# Interface edits in a minibinder against B9 domain-containing protein 2

The starting design is an 86-residue minibinder that lays helices 1 and 3 across the strands and an adjoining loop of the C2 B9-type domain of human B9 domain-containing protein 2. All structures and binding outcomes here are computed, not measured.

Target sequence: AEVHVIGQIIGASGFSESSLFCKWGIHTGAAWKLLSGVREGQTQVDTPQIGDMAYWSHPIDLHFATKGLQGWPRLHFQVWSQDSFGRCQLAGYGFCHVPSSPGTHQLACPTWRPLGS

Starting design: MSNGERAAIILHMLLVAEEQLKRVAKKDPRKARRLKRRLKRLRRETKRIDRKSKSGEYSPRRAYRKLMRVPNKAARVMEAIQEIAN

Helix 1 runs from target Trp112 past target Tyr93 and His27 to target Glu40. Helix 3 spans target Trp80 and the target loop from Trp112 to Leu115. Each variant edits the binder and is compared with the reference, the best design so far.

## p.His12Glu, p.Gln20Leu, p.Glu79Gln

His12 hydrogen-bonds to target His27 and Tyr93, Gln20 bonds to target Gln78, and Glu79 lies against target Trp80, Gln89 and Leu90. Against the starting reference, these edits are predicted to leave a poorer binder.

Glu12 pairs with target Arg74 but loses the bond to target Tyr93, Leu20 cannot hydrogen-bond through its side chain, and Gln79 leaves target Trp80. These losses may outweigh the new salt bridge.

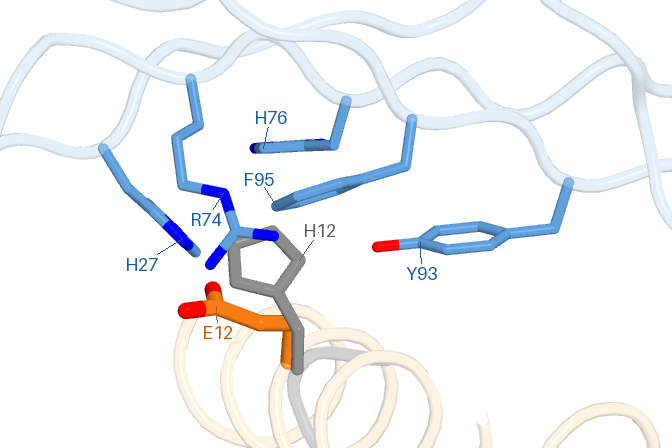
The p.His12Glu edit, old side chain gray and new orange, with target His27, Arg74 and Tyr93 in blue. These views use one predicted model apiece and draw its polar contacts as dashes; the description keeps to bonds found in a majority of the models.

## p.Ile9Tyr, p.His12Ile, p.Ala75Glu

Ile9 rests on target Phe95 and Trp112, His12 bonds to target His27 and Tyr93, and Ala75 meets target Pro114. The edits severely compromise predicted affinity.

No reliable pose emerges. Crowding at position 9, lost hydrogen bonds at 12 and a buried charge at 75 are all possible causes.

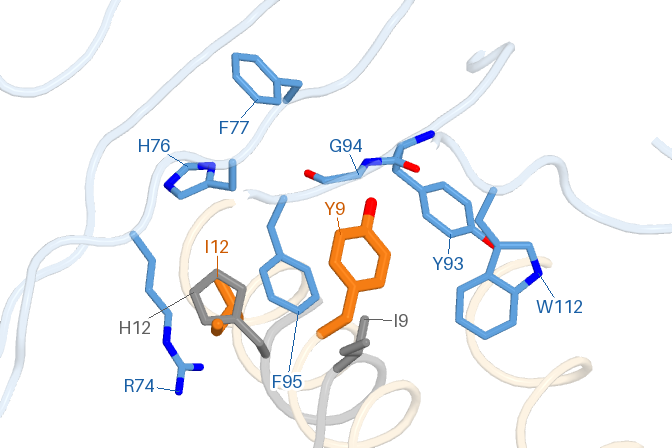
The p.Ile9Tyr and p.His12Ile edits with target His76, Tyr93, Phe95 and Trp112.

## p.Ile10Tyr, p.Met78Phe, p.Glu79Leu

Ile10 contacts target Trp112, Met78 contacts target Gln78, and Glu79 bonds to the backbone of target Leu90. With these edits in the binder, predicted affinity falls sharply.

The binder's placement becomes uncertain. The larger rings may not fit, and leucine lacks glutamate's polar tip.

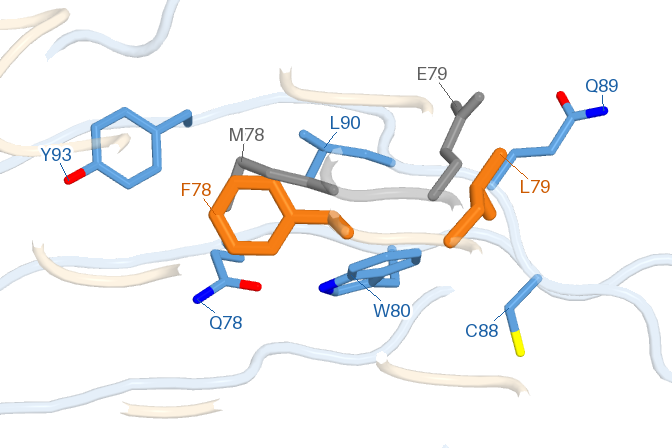
The p.Glu79Leu and p.Met78Phe edits with target Gln78, Trp80 and Leu90.

## p.His12Gln, p.Val16Lys, p.Glu19Asn

His12 and Glu19 hydrogen-bond to target His27, while Val16 sits against target His76. Predicted binding goes down steeply with these edits.

The pose is too doubtful to assign contacts. Lysine may bring charge into a snug site just as the neighbouring polar contacts are disturbed.

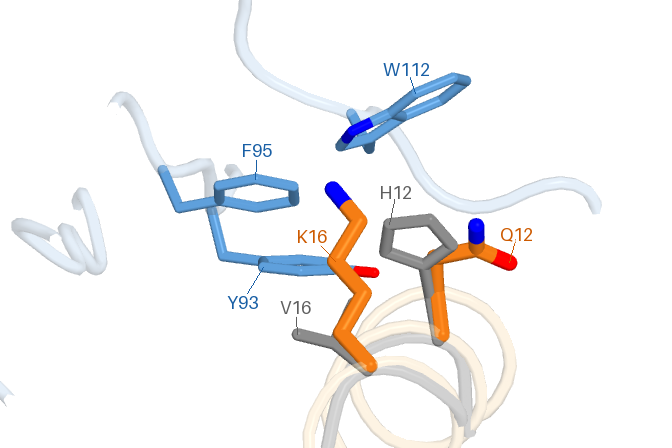
The p.His12Gln and p.Val16Lys edits, with the old binder laid onto the new pose, and target Tyr93, Phe95 and Trp112.

## p.Ile10Val, p.Arg23Lys, p.Met68Gln

Ile10 touches target Trp112, Arg23 forms a salt bridge with target Glu40, and Met68 has no stable partner. Against the reference, the edits are predicted to make a better binder, and all are carried forward.

Binder Lys23 keeps the salt bridge, Val10 makes no lasting contact, and Gln68 only grazes target Trp112. These contacts do not explain the gain.

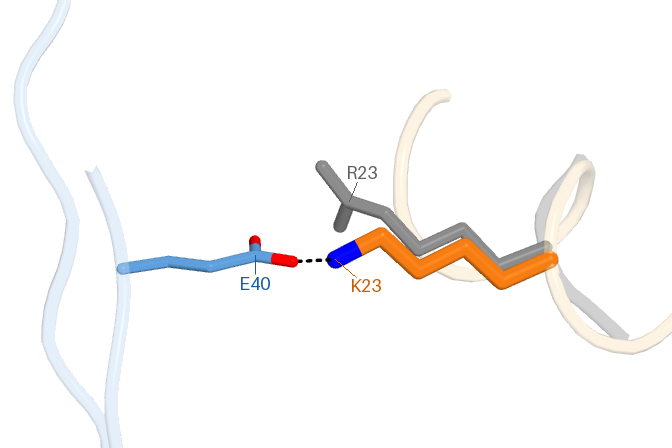
The p.Arg23Lys edit with target Glu40.

## p.Leu15His, p.Lys23Tyr, p.Pro71Phe

Leu15 leans on target His27, binder Lys23 pairs with target Glu40, and Pro71 meets target Trp112. The edits boost predicted affinity, and this variant becomes the reference.

Phe71 spreads across target Tyr93, Trp112, Arg113 and Pro114, while Arg6 and Ile9 gain packing nearby. His15 and Tyr23 only brush their partners. Fuller packing and removal of a helical proline probably outweigh the lost salt bridge, although no edit is isolated.

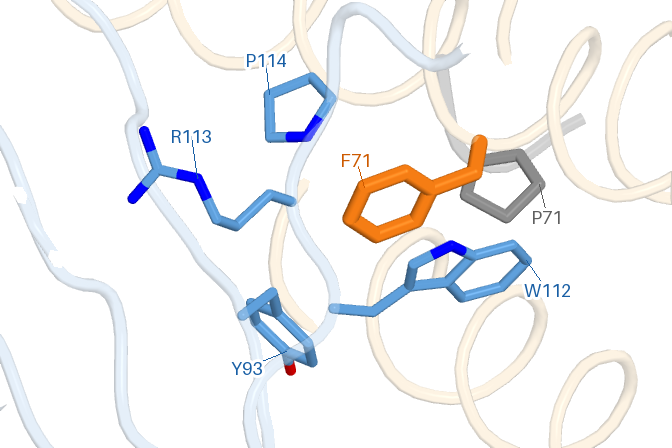
The p.Pro71Phe edit with target Tyr93, Trp112, Arg113 and Pro114.

## p.Ala8Asn, p.Gln68Tyr, p.Phe71Tyr

Ala8 grazes target Phe95, Gln68 now hydrogen-bonds to target Trp112, and Phe71 lies between target Tyr93 and the loop. When these edits enter the binder, predicted affinity roughly holds, and the reference stays.

Both tyrosines bond to the target loop's backbone, while Asn8 remains peripheral. Losing the Gln68 bond and the contact of Ile9 with target Tyr93 may offset these additions.

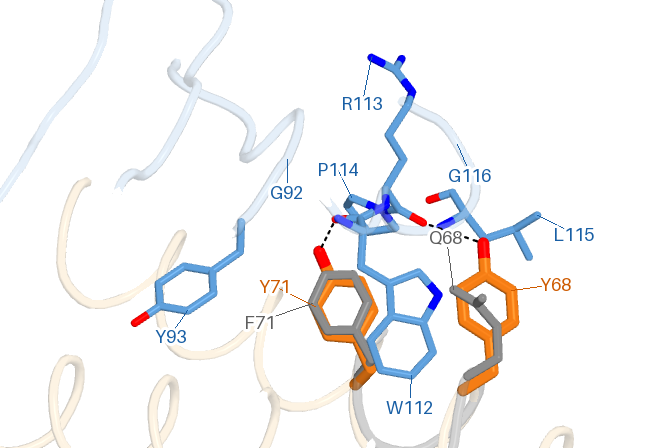
The p.Phe71Tyr and p.Gln68Tyr edits with target Tyr93 and Trp112 through Gly116.

## p.Tyr23Arg, p.Asn72Asp, p.Met78Leu

Tyr23 scarcely reaches target Glu40, Asn72 bonds to the backbone of target Leu115, and Met78 touches target Gln78. Modelled binding stays about level, so the edits are not kept.

Arg23 restores the salt bridge, Asp72 retains the backbone bond, and Leu78 shifts to target Trp80. The bridge may be worth little, or the other edits may mask it.

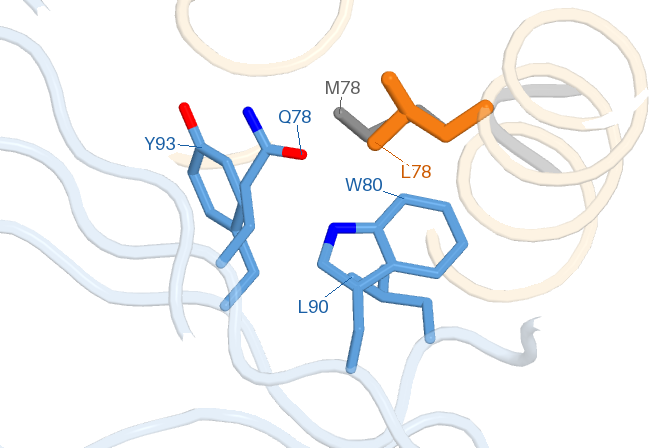
The p.Met78Leu edit with target Gln78 and Trp80.

## p.His15Leu, p.Gln68Met, p.Phe71Pro

His15 skims target His27, Gln68 bonds to target Trp112, and Phe71 covers target Tyr93 and the loop. Against the reference, these reversions are predicted to leave a far poorer binder.

Leu15 stays marginal, Met68 loses the hydrogen bond, and Pro71 contacts only target Trp112. Ile9, Val10 and Glu79 also lose packing. A looser hold on the loop plausibly unsettles both helices.

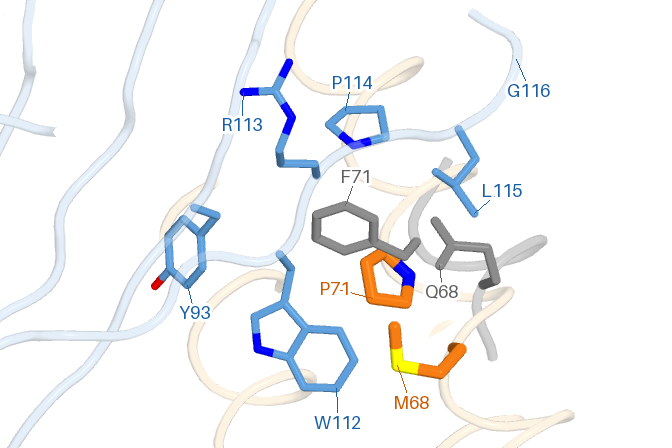
The p.Phe71Pro and p.Gln68Met edits with target Tyr93, Trp112 and Pro114.

## p.Tyr23Lys, p.Phe71Leu, p.Gln82Glu

Tyr23 lies at the fringe of target Glu40, Phe71 meets target Tyr93 and the loop, and Gln82 hydrogen-bonds to target Lys23. The edits raise predicted affinity and pass into the reference.

Salt bridges join binder Lys23 to target Glu40 and binder Glu82 to target Lys23. Leu71 holds target Trp112 and Pro114, and Glu19 regains its bond to target His27. Better charge pairing may contribute, but its effect cannot be separated from leucine's.

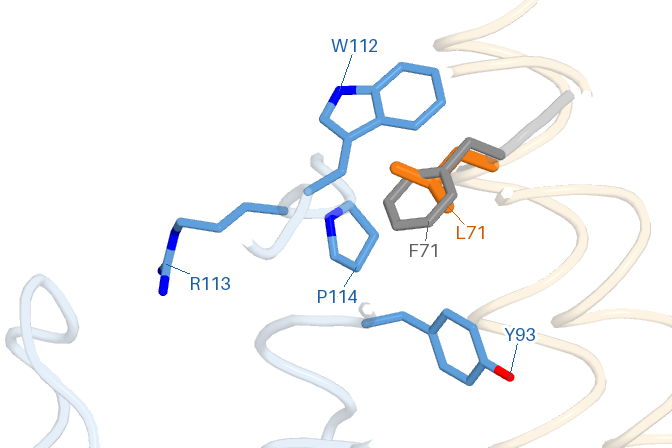
The p.Phe71Leu edit with target Tyr93, Trp112 and Pro114.

## p.Gly4Ala, p.Glu18Ser, p.Ala63Ser

Gly4 and Glu18 in helix 1 and Ala63 in helix 3 make no persistent target contact. With these edits, predicted affinity is about the same, and the reference stands.

The new residues also lack partners. His12 and Glu19 lose their bonds to target His27 while Gln20 gains one to target Glu40, possibly in compensation.

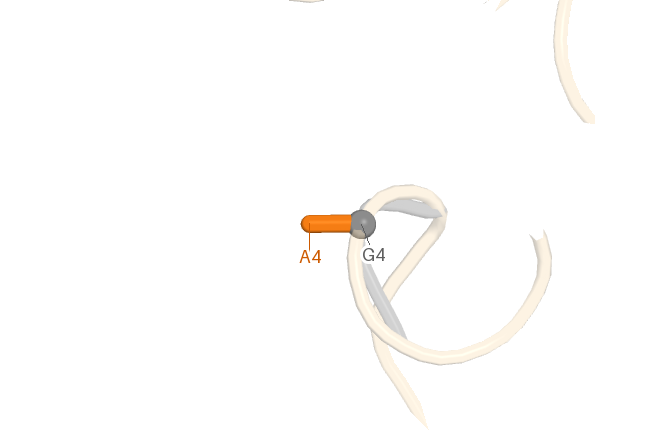
The p.Gly4Ala edit, with no target residue close enough to draw.

## p.Lys26Ser, p.Arg61Lys, p.Ala63Ser

Lys26 in helix 1 and Arg61 and Ala63 in helix 3 have no regular partner on the target. Predicted binding goes down with these edits.

The replacements stay off the interface, and Leu67 gains contact with target Trp112, so contacts leave the decline unexplained. Serine's weak preference for helices might matter, although the preceding variant tolerates it at 18 and 63.

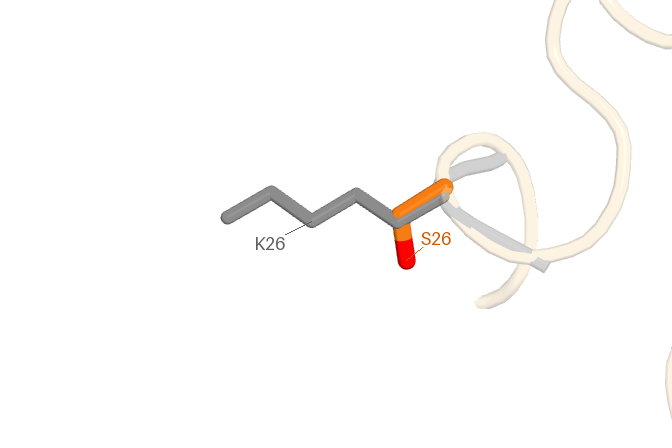
The p.Lys26Ser edit, with no target residue within drawing range.

## p.His15Val, p.Gln68Arg, p.Leu71Phe

His15 brushes target His27, Gln68 bonds to target Trp112 and the backbone of target Arg113, and Leu71 rests on target Trp112 and Pro114. The edits are predicted to leave binding essentially unchanged, and the reference remains.

Val15 stays peripheral, Arg68 bonds to the loop backbone, and Phe71 reaches target Tyr93. However, Ile9 leaves that tyrosine and Asn72 switches backbone partners, suggesting an even exchange.

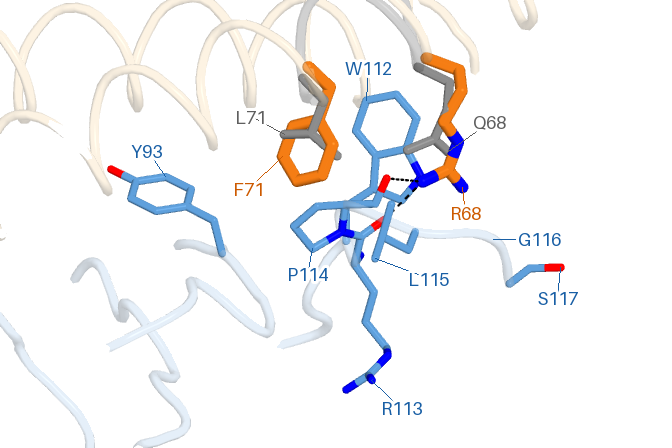
The p.Gln68Arg and p.Leu71Phe edits with target Tyr93 and Trp112 through Ser117.

## p.Gly4Ala, p.Arg61Lys, p.Leu71Phe

Gly4 and Arg61 sit outside the interface, while Leu71 contacts target Trp112 and Pro114. The edits compromise predicted affinity.

Phe71 packs more broadly, but His12 and Glu19 lose their bonds to target His27. That loss may contribute, though it is tolerated in the earlier p.Gly4Ala variant. Both variants with p.Arg61Lys fare worse, but neither isolates it.

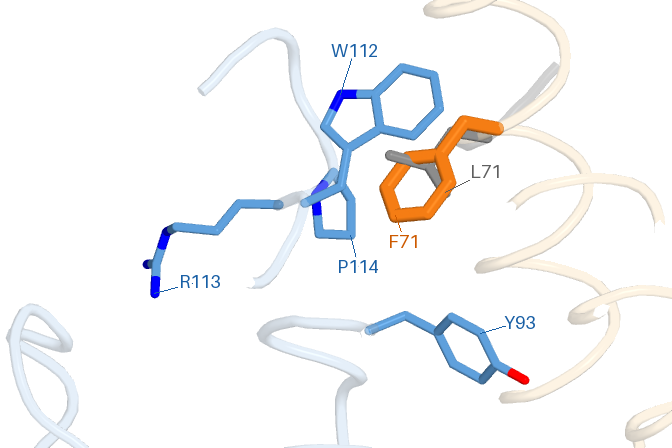
The p.Leu71Phe edit with target Tyr93, Trp112, Arg113 and Pro114.

## p.Ile9Met, p.Leu71Phe, p.Met78Leu

Ile9 lies on target Tyr93 and Phe95, Leu71 on the loop, and Met78 on target Gln78 and Trp80. With these edits in place, predicted affinity falls.

Met9 and Phe71 both reach target Tyr93 and Trp112, Leu78 loses target Gln78, and the bonds to target His27 disappear. Extra bulk near the loop may nudge helix 1 off its polar partners.

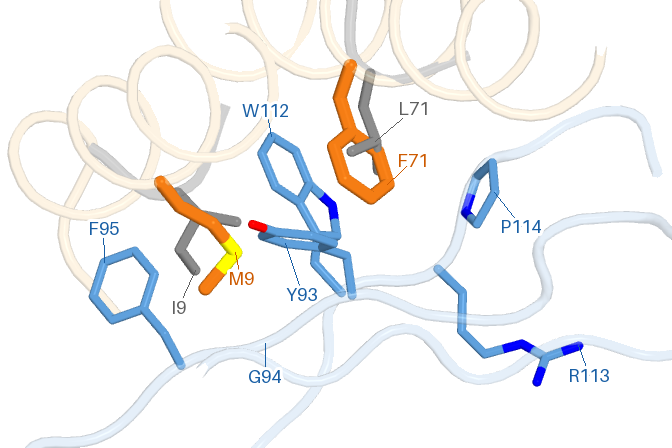
The p.Leu71Phe and p.Ile9Met edits with target Tyr93, Phe95 and Trp112.

## p.Ala7Asp, p.Met13Leu, p.Leu71Phe

Ala7 has no settled contact, Met13 touches target Tyr93, and Leu71 meets target Trp112 and Pro114. Predicted binding stays roughly put, and the edits are not retained.

Asp7 remains unpartnered, Leu13 adds target Leu90, and Phe71 adds target Tyr93 and Arg113, while Met78 leaves target Gln78. Broader packing again appears insufficient for a gain.

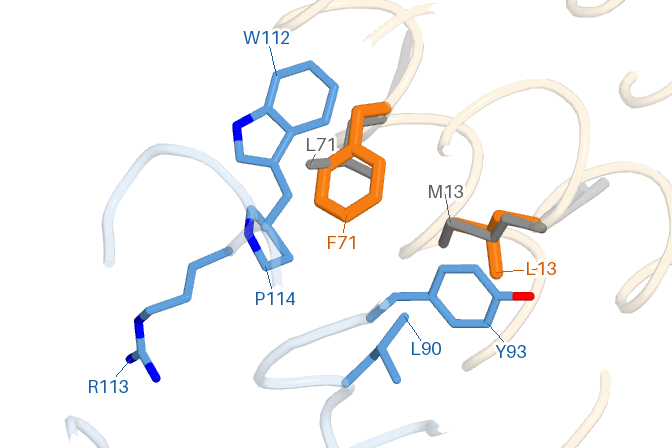
The p.Leu71Phe and p.Met13Leu edits with target Leu90, Tyr93 and Trp112.

## The final design and what the target favors

The best design is the variant made by p.Tyr23Lys, p.Phe71Leu and p.Gln82Glu, predicted to bind far better than the start. Its net edits are p.Ile10Val, p.Leu15His, p.Arg23Lys, p.Met68Gln, p.Pro71Leu and p.Gln82Glu.

Final design: MSNGERAAIVLHMLHVAEEQLKKVAKKDPRKARRLKRRLKRLRRETKRIDRKSKSGEYSPRRAYRKLQRVLNKAARVMEAIEEIAN

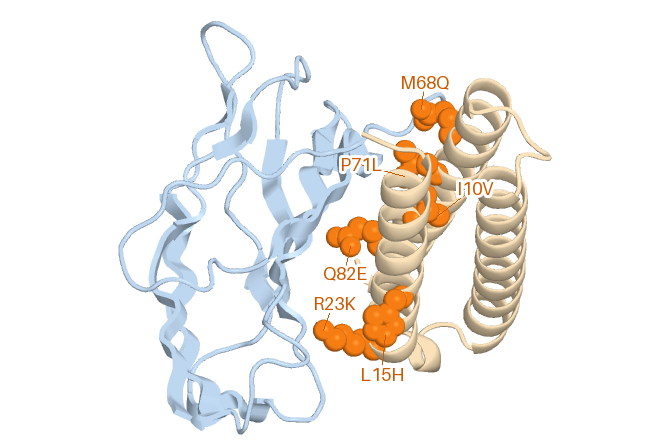
The final complex, target pale blue and binder pale orange, with side chains that differ from the start as orange spheres.

The predictions favor moderately sized hydrophobic side chains at binder positions 9, 10, 13 and 71, covering target Tyr93, Phe95, Trp112 and Pro114. Compact Val16 and Ala75 and flexible Met78 extend this packing. Around it, they favor hydrogen-bonding residues: His12 and Glu19 toward target His27, Gln68 and Asn72 along the loop, and Glu79 toward the backbone of target Leu90. Binder Lys23 and Glu82 complement the target's charges, though the bridge from binder position 23 appears dispensable.

The predictions disfavor proline at 71, and no variant restoring phenylalanine there improves on leucine. Every variant replacing His12 or Glu79 fares worse, as do those with tyrosine at 9 or 10, phenylalanine at 78, or charge at 16 or 75. Because these edits come in groups, the caution applies most firmly to the combinations tried.